# Mutating a nanobody against a streptococcal winged helix-turn-helix regulator

The starting design was a nanobody whose CDR2 lay against a helix of its target, a winged helix-turn-helix transcriptional regulator from Streptococcus, while CDR3 reached over the neighbouring strands. All structures and outcomes here were computed, not measured.

Target sequence: MSVKQLHCQLKRLKTDFDLFASQLARTHDVEHLAGPQGQTLGYLYHHQDEEIFVKDIMREIGISKSVASSLMKRMEKNGFIALVASQKDKRYKQVVLTDLGLLKAEKLKTFFQVLHQNLLTGISQEDLAVAMKVMTQIHHNIQERNRNE

Starting nanobody, numbered sequentially rather than by an antibody scheme: QVQLQESGGGLVQAGGSLTLSCAVSGLISSVKVVGWFRQAPGKEREFVAAILVKEGFAYYTDSVKGRFTISRDNAKNTVFLQMNSLKPEDTAVYYCAAALDLGRPISRYESAYDYWGQGTQVTVSS

Predicted structure:
């Protein structure tokens, strides 16, 4: 298999995945939540027992401070989150889910469960682990070349 | 204005079941969340369950998950709390409450609720 063939297969897979995921998201009422908003909802959903700050979200989803600021404003406008004074230090505000945010996080969880089932049918855990290892190594090789240039 | 009336409280043996009702009247179209709270003698009032009335989405405090179910009948403007496998620790006055806004932090906090009922006593005997 050539590198050109691998590149073409990755492009085709991404295109087909994006179409499938978009249609599934509409069915599950999570349209437009595949990006940073959805990542933030999932993170908050799984960490409801602790105080989460904007810096934690920045680190978790890998975004800059300016992008995070815009994201928080958009999510607050959409009614998914609220900024609330920290119990431990009232100078800081933690990010918490609203009732609407919690509802959307639950729907998003179901969406990912269905997505997982449809994508991994017929794939053993061993084969999936090998595939993930290969993809991780390829990503690392590309990143090493970018740093050295 | 919104008024809330609880009913269905009473005495029940441990392991038994009871259904509480919260009838909602007045400006009912503005109600977005109905919650149940309880207060045992000598304790602070604590969250039990809430439901988003339009969406039907419900959530619960950990100690009642799997035993209690909150539901709604929008045609009757009534919210129910089905309580199964009751324990003496569930003995309390149960209050329903209504919130007019979804954009607040999760409605497990009393401060999220605008209107409150009078309460109904639930007593679970050993």
């Amino acid at each position: 298999m050539s590198v050109k063939q691998l590149h073409c297969q990755l492009k085709r897979l991404k295109t087909d995945f994006d179409l499938f995921a978009s249609q599934l998201a509409r069915t599950h009422d999570v349209e437009h939540l595949a990006g940073p908003q959805g990542q933030t909802l999932g993170y908050l959903y799984h960490h409801q027992d602790e105080e989460i700050f904007v810096k934690d979200i920045m680190r978790e989803i890998g975004i800059s401070k300016s992008v995070a600021s815009s994201l928080m404003k958009r999510m607050e406008k959409n009614g998914f989150i609220a900024l609330v004074a920290s119990q431990k230090d009232k100078r800081y505000k933690q990010v918490v889910l609203t009732d609407l945010g919690l509802l959307k996080a639950e729907k998003l969880k179901t969406f990912f469960q269905v997505l997982h089932q449809n994508l991994l049918t017929g794939i053993s855990q061993e084969d999936l682990a090998v595939a993930m290892k290969v993809m991780t190594q390829i990503h690392h090789n590309i990143q090493e070349r970018n740093r050295n240039e | 204005q919104v008024q809330l009336q609880e009913s269905g409280g009473g005495l029940v043996q441990a392991g038994g079941s009871l259904t509480l009702s919260c009838a909602v009247s007045g400006l009912i179209s503005s109600v977005k969340v109905v919650g149940w709270f309880r207060q045992a003698p000598g304790k602070e009032r604590e969250f039990v369950a809430a439901i988003l009335v339009k969406e039907g989405f419900a959530y619960y405090t950990d100690s009642v998950k799997g035993r209690f179910t909150i539901s709604r009948d929008n045609a009757k403007n009534t919210v129910f709390l089905q309580m199964n496998s009751l324990k003496p620790e569930d003995t309390a006055v149960y209050y329903c409450a209504a919130a007019l806004d979804l954009g607040r932090p999760i409605s497990r906090y009393e401060s999220a609720y605008d209107y409150w009922g009078q309460g109904t006593q639930v007593t679970v005997s050993s």

In CDR2, L52 rested on target D99 and L103, E55 on L103, and F57 on L102, L103 and E106. Y59 hydrogen-bonded to target D99 and packed against D99 and L102. In CDR3, P105 covered target A82 and V96, while I106 made a backbone hydrogen bond with L97 and touched T98 and L102.

## R104Y+I106L

R104Y+I106L made predicted binding weaker than that of the starting design. Binder R104 had only grazed target T98 and D99, whereas I106 had lain against T98 and L102. The variant had no reliable pose, so the cost of exchanging a cation for a ring could not be separated from that of altered branching.

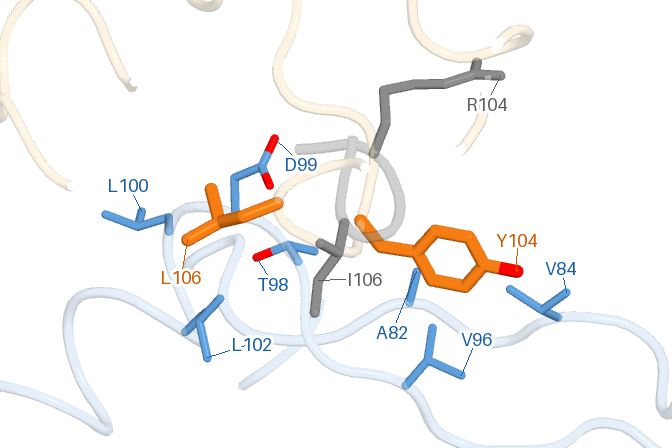
R104Y+I106L overlaid on the earlier pose near target T98, D99 and L102, with old side chains gray, new ones orange and target residues blue. Only one of the repeated predictions is pictured each time, with dashes for its possible hydrogen bonds; the discussion ignores those that don't recur across predictions.

## E55N+S107R

For the E55N+S107R variant, predicted binding deteriorated. Binder E55 had leaned on target L103, and S107 had no stable partner. Asparagine offers less nonpolar surface to a leucine and arginine needs more room than serine, but without a dependable pose either explanation remained conjecture.

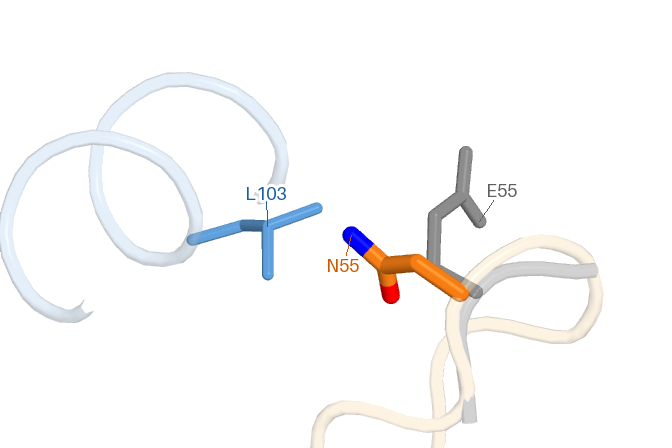
E55N beside target L103, superimposed on the earlier pose.

## F57R+Y59H

Per the model, F57R+Y59H probably lowered affinity. Both aromatic residues had covered the target helix at L102, with Y59 also hydrogen-bonding to D99. More polar replacements may have suited that surface poorly, though the variant could not be placed with confidence.

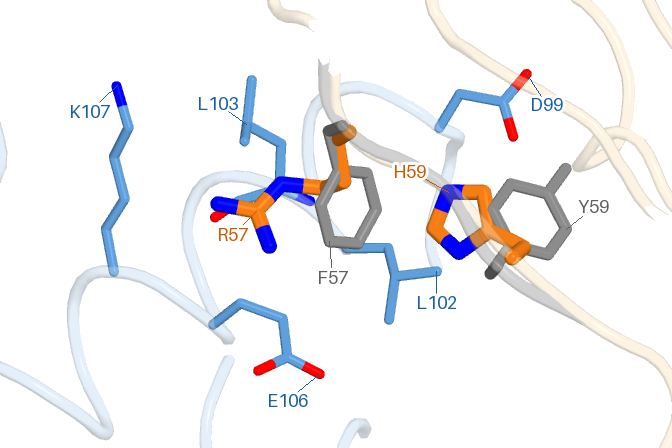
F57R+Y59H laid onto the earlier pose near target D99, L102, L103 and E106.

## F57L+R104K

The predicted consequence of F57L+R104K was weakened binding. The mutations kept hydrophobicity over target L102 and L103 and positive charge near D99. Even so, no convincing pose emerged, and the old contacts did not reveal which change mattered.

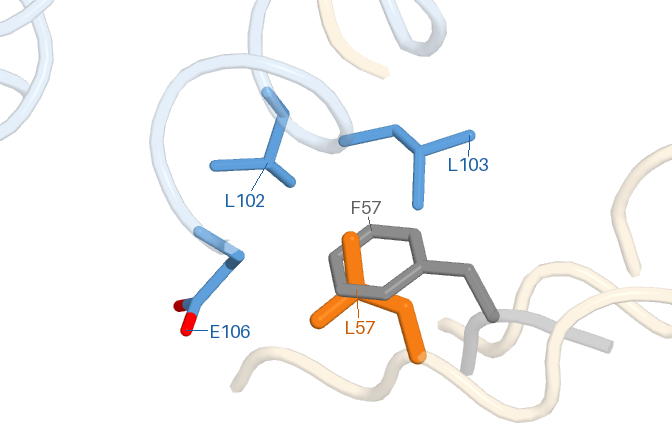
F57L with target L102, L103 and E106.

## V53L+Y113A

V53L+Y113A gave tighter computed binding and became the running best. Neither position, in CDR2 and CDR3 respectively, steadily touched the target before or after, so the effect was presumably indirect, perhaps through loop shape.

CDR3 did settle differently. Binder G103 gained a backbone hydrogen bond with target D99, R104 met V84 and Y109 met V96. Meanwhile P105 left target A82 and V96, and I106 left L102.

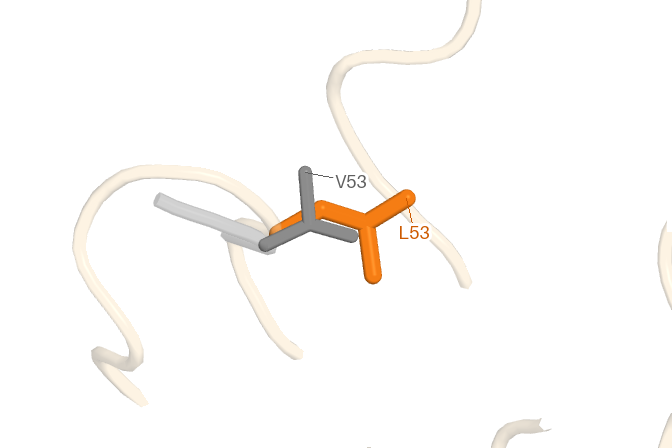
V53L, with no target residue close enough to draw.

## E55N+Y59E

E55N+Y59E made predicted binding much weaker than that of the running best, and left the pose uncertain. Besides shortening the side chain on target L103, it replaced the tyrosine that had hydrogen-bonded to D99 with an acid. Repulsion between carboxylates was a plausible contributor.

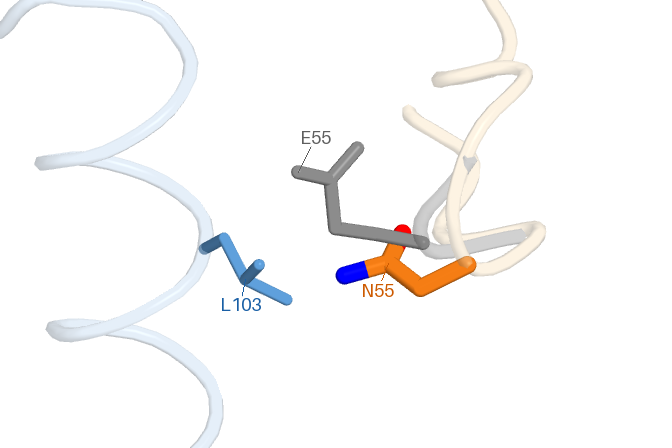
E55N and target L103, overlaid on the earlier pose.

## Y59R+R104N

For Y59R+R104N, binding was expected to deteriorate. Binder Y59 had engaged target D99 and L102, and R104 had lain on V84. Arginine could in principle pair with D99, while asparagine might fall short of V84, but there was no trustworthy pose in which to check.

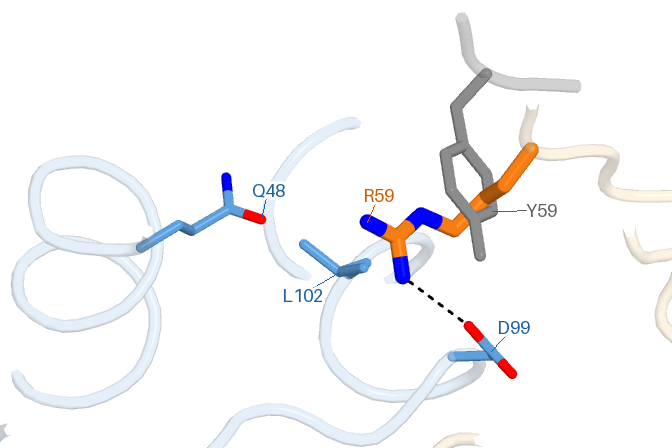
Y59R near target Q48, D99 and L102.

## F57L+Y59R

Per the model, F57L+Y59R left affinity about the same, and the running best stayed. Binder L57 kept the phenylalanine's contacts with target L102, L103 and E106. R59 still packed on L102 but lost the tyrosine's hold on D99. In CDR3, the binder's own L102 gained a backbone hydrogen bond with target L100.

Neither ring was therefore indispensable here. The tolerance of Y59R cast suspicion on R104N in the preceding variant, although F57L might have compensated in this one.

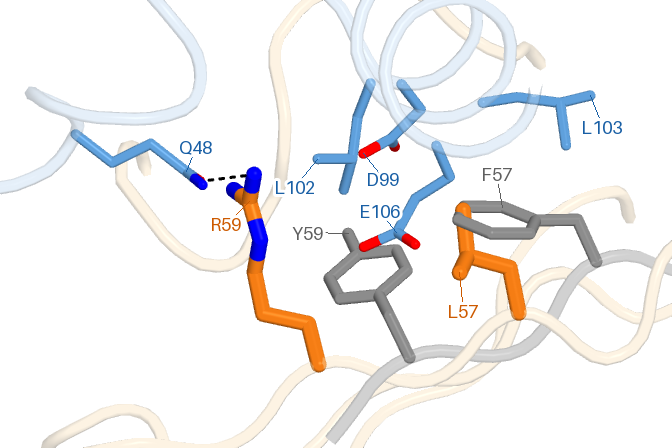
F57L+Y59R against target D99, L102, L103 and E106.

## L52F+I106L

The predicted consequence of L52F+I106L was essentially preserved binding, and the pair was not kept. Binder L52 had by now been touching only target D99, and the larger F52 also reached L103. Position 106 merely brushed D99 with either side chain.

Binder L102 again bonded to the backbone of target L100, but R104 lost V84 and Y109 lost V96. The gains and losses may have cancelled.

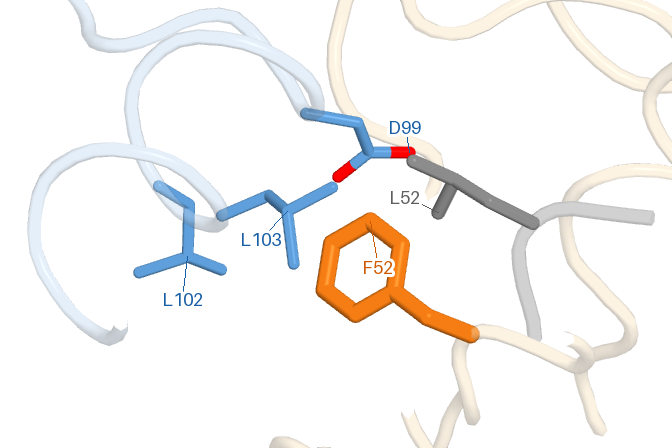
L52F beside target D99, L102 and L103.

## F57L+L102V

F57L+L102V gave far weaker computed binding and no settled pose. Binder L102 had made a backbone hydrogen bond with target D99. Since F57L had been tolerated alongside Y59R on this same running best, valine was the likelier culprit. Its shorter side chain may have supported the loop less well.

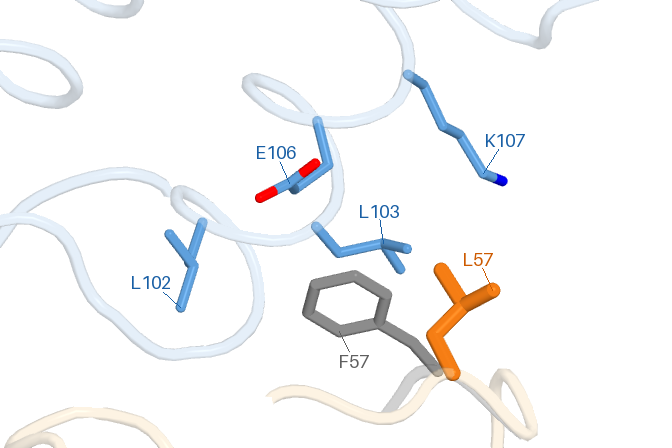
F57L superimposed on the earlier pose by target L102, L103 and E106.

## I28T+Y109M

I28T+Y109M made predicted binding much stronger, and this became the running best. Position 28, in CDR1, had no persistent target contact in either form. Binder Y109 had covered target V84 and V96, while the flexible, nonpolar M109 kept only V84.

Binder L102 gained a backbone hydrogen bond with target L100, R104 left V84 and took over from G103 in bonding to the D99 backbone, and V33 reached D99. Methionine may have let CDR3 seat better, but its share could not be separated from that of I28T.

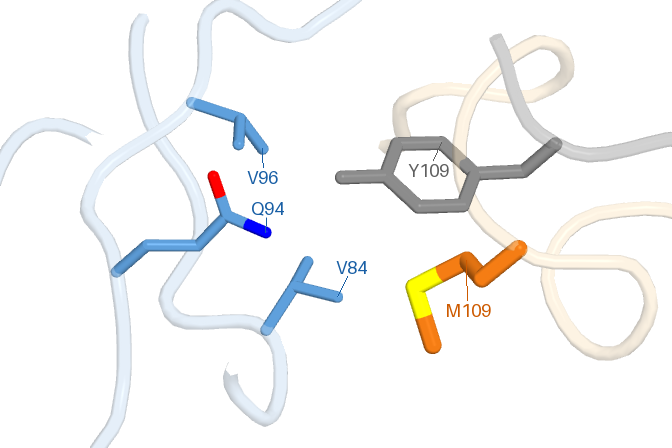
Y109M near target V84, Q94 and V96.

## Y59N+I106E

For the Y59N+I106E variant, predicted binding deteriorated sharply, with no credible pose. Both binder residues had packed on target D99 and hydrogen-bonded to it, I106 through its backbone. Asparagine probably lacked the tyrosine's reach, and glutamate would have brought negative charge close to the aspartate.

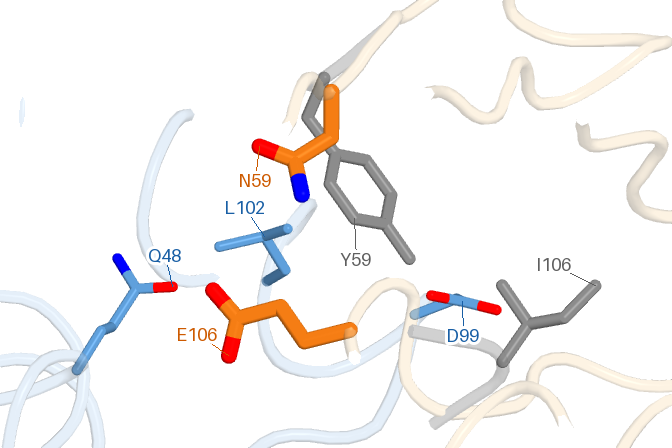
Y59N+I106E laid onto the earlier pose around target D99 and L102.

## F57E+P105A

Per the model, F57E+P105A probably lowered affinity severely, and the pose was unresolved. Glutamate at binder position 57 would have faced target L102, L103 and the like-charged E106. P105 was by now back on target A82 and V96, so alanine would have reduced that packing and loosened the loop. Either could have accounted for the loss.

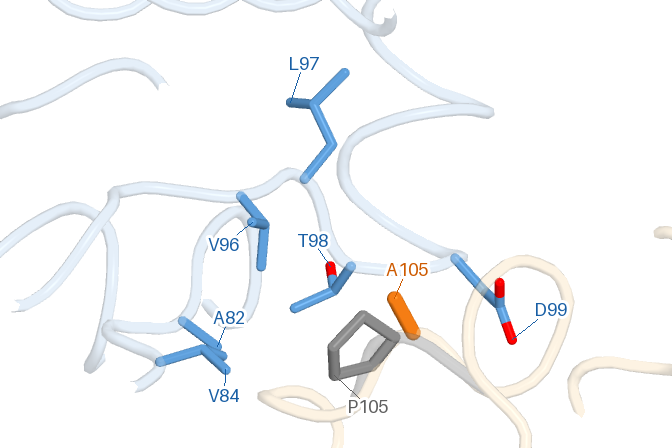
P105A with target A82, V84 and V96.

## L102I+G103R

The predicted consequence of L102I+G103R was strengthened binding, making it the running best. Binder I102 retained the leucine's backbone hydrogen bonds with target D99 and L100, and its packing on L100. Branching near the backbone was thus acceptable here and was unlikely to explain the earlier valine result alone.

G103 had scarcely reached target G79 and T98, whereas R103 packed on G79 and hydrogen-bonded to the backbone of K77. Exposed carbonyls at a helix end suit arginine, making this the likelier source of the gain. It came despite V33 leaving target D99 and I106 losing its hydrogen bond there.

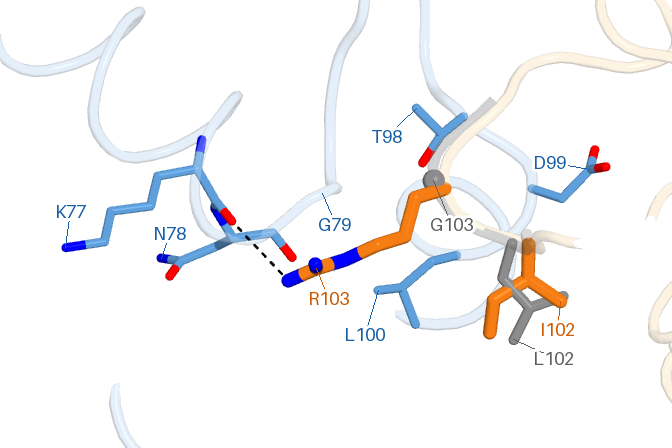
L102I+G103R among target K77, G79, D99 and L100.

## R103N+R108T

R103N+R108T gave weaker computed binding. Binder N103 still touched target G79 but lost the bond to K77. R108 had hydrogen-bonded to target Q94 and lain across V96, while T108 lost that bond and only skimmed V96. Both replacements appeared too short, though their separate costs were unknown.

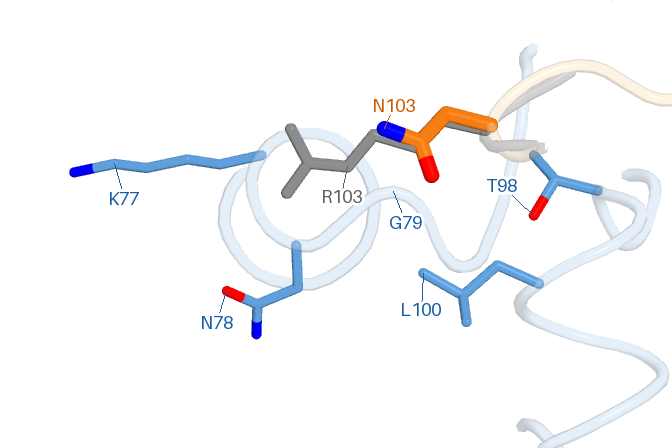
R103N near target K77, N78 and G79.

## F57D+R108I

F57D+R108I made predicted binding much weaker, and the variant could not be positioned reliably. Aspartate at binder position 57 would have covered the target leucines poorly and put another acid near E106. I108 might have suited target V96, but its side chain could not hydrogen-bond to Q94.

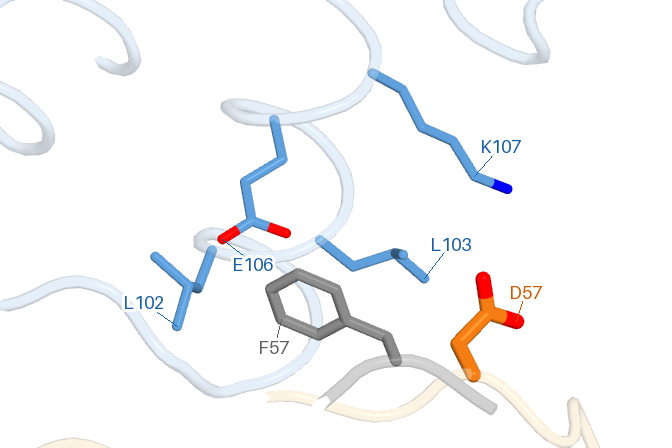
F57D with target L102, L103 and E106.

## What the target wants from a binder

The best design carried V53L+Y113A, I28T+Y109M and L102I+G103R. It had a confidently modelled interface and was predicted to bind far better than the start.

Final sequence: QVQLQESGGGLVQAGGSLTLSCAVSGLTSSVKVVGWFRQAPGKEREFVAAILLKEGFAYYTDSVKGRFTISRDNAKNTVFLQMNSLKPEDTAVYYCAAALDIRRPISRMESAADYWGQGTQVTVSS

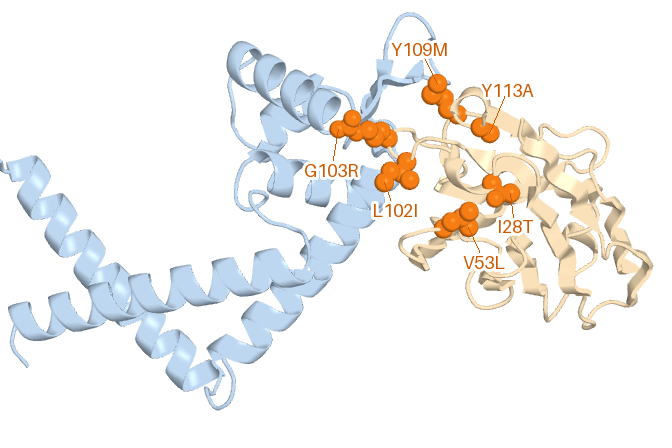
The final complex, with the target pale blue, the binder pale orange and side chains that differ from the start as orange spheres.

The predictions favored nonpolar cover for the target helix at L102 and L103, supplied by binder L52, F57 and Y59, with E55 alongside. Phenylalanine at 52, leucine at 57 and arginine at 59 were tolerated in particular pairings, without net gain.

In CDR3, they favored backbone hydrogen bonds from binder positions 102 and 104 to target D99 and L100, with isoleucine or leucine at 102 packing on L100. Long hydrogen-bond donors suited positions 103 and 108, where arginines reached the target's K77 backbone and Q94. Nonpolar P105 and M109 covered target A82, V96 and V84, while I106 rested on D99.

The clearest thing to avoid was acid near target D99 and E106, since every variant with an acid at binder position 57, 59 or 106 fared far worse in the model. Variants that replaced R104, shortened 102, 103 or 108, or carried E55N also lost predicted affinity. Because all mutations came in pairs, these preferences remain inferences. Framework D62 also sat near the like-charged target D49, a possible liability that no variant tested.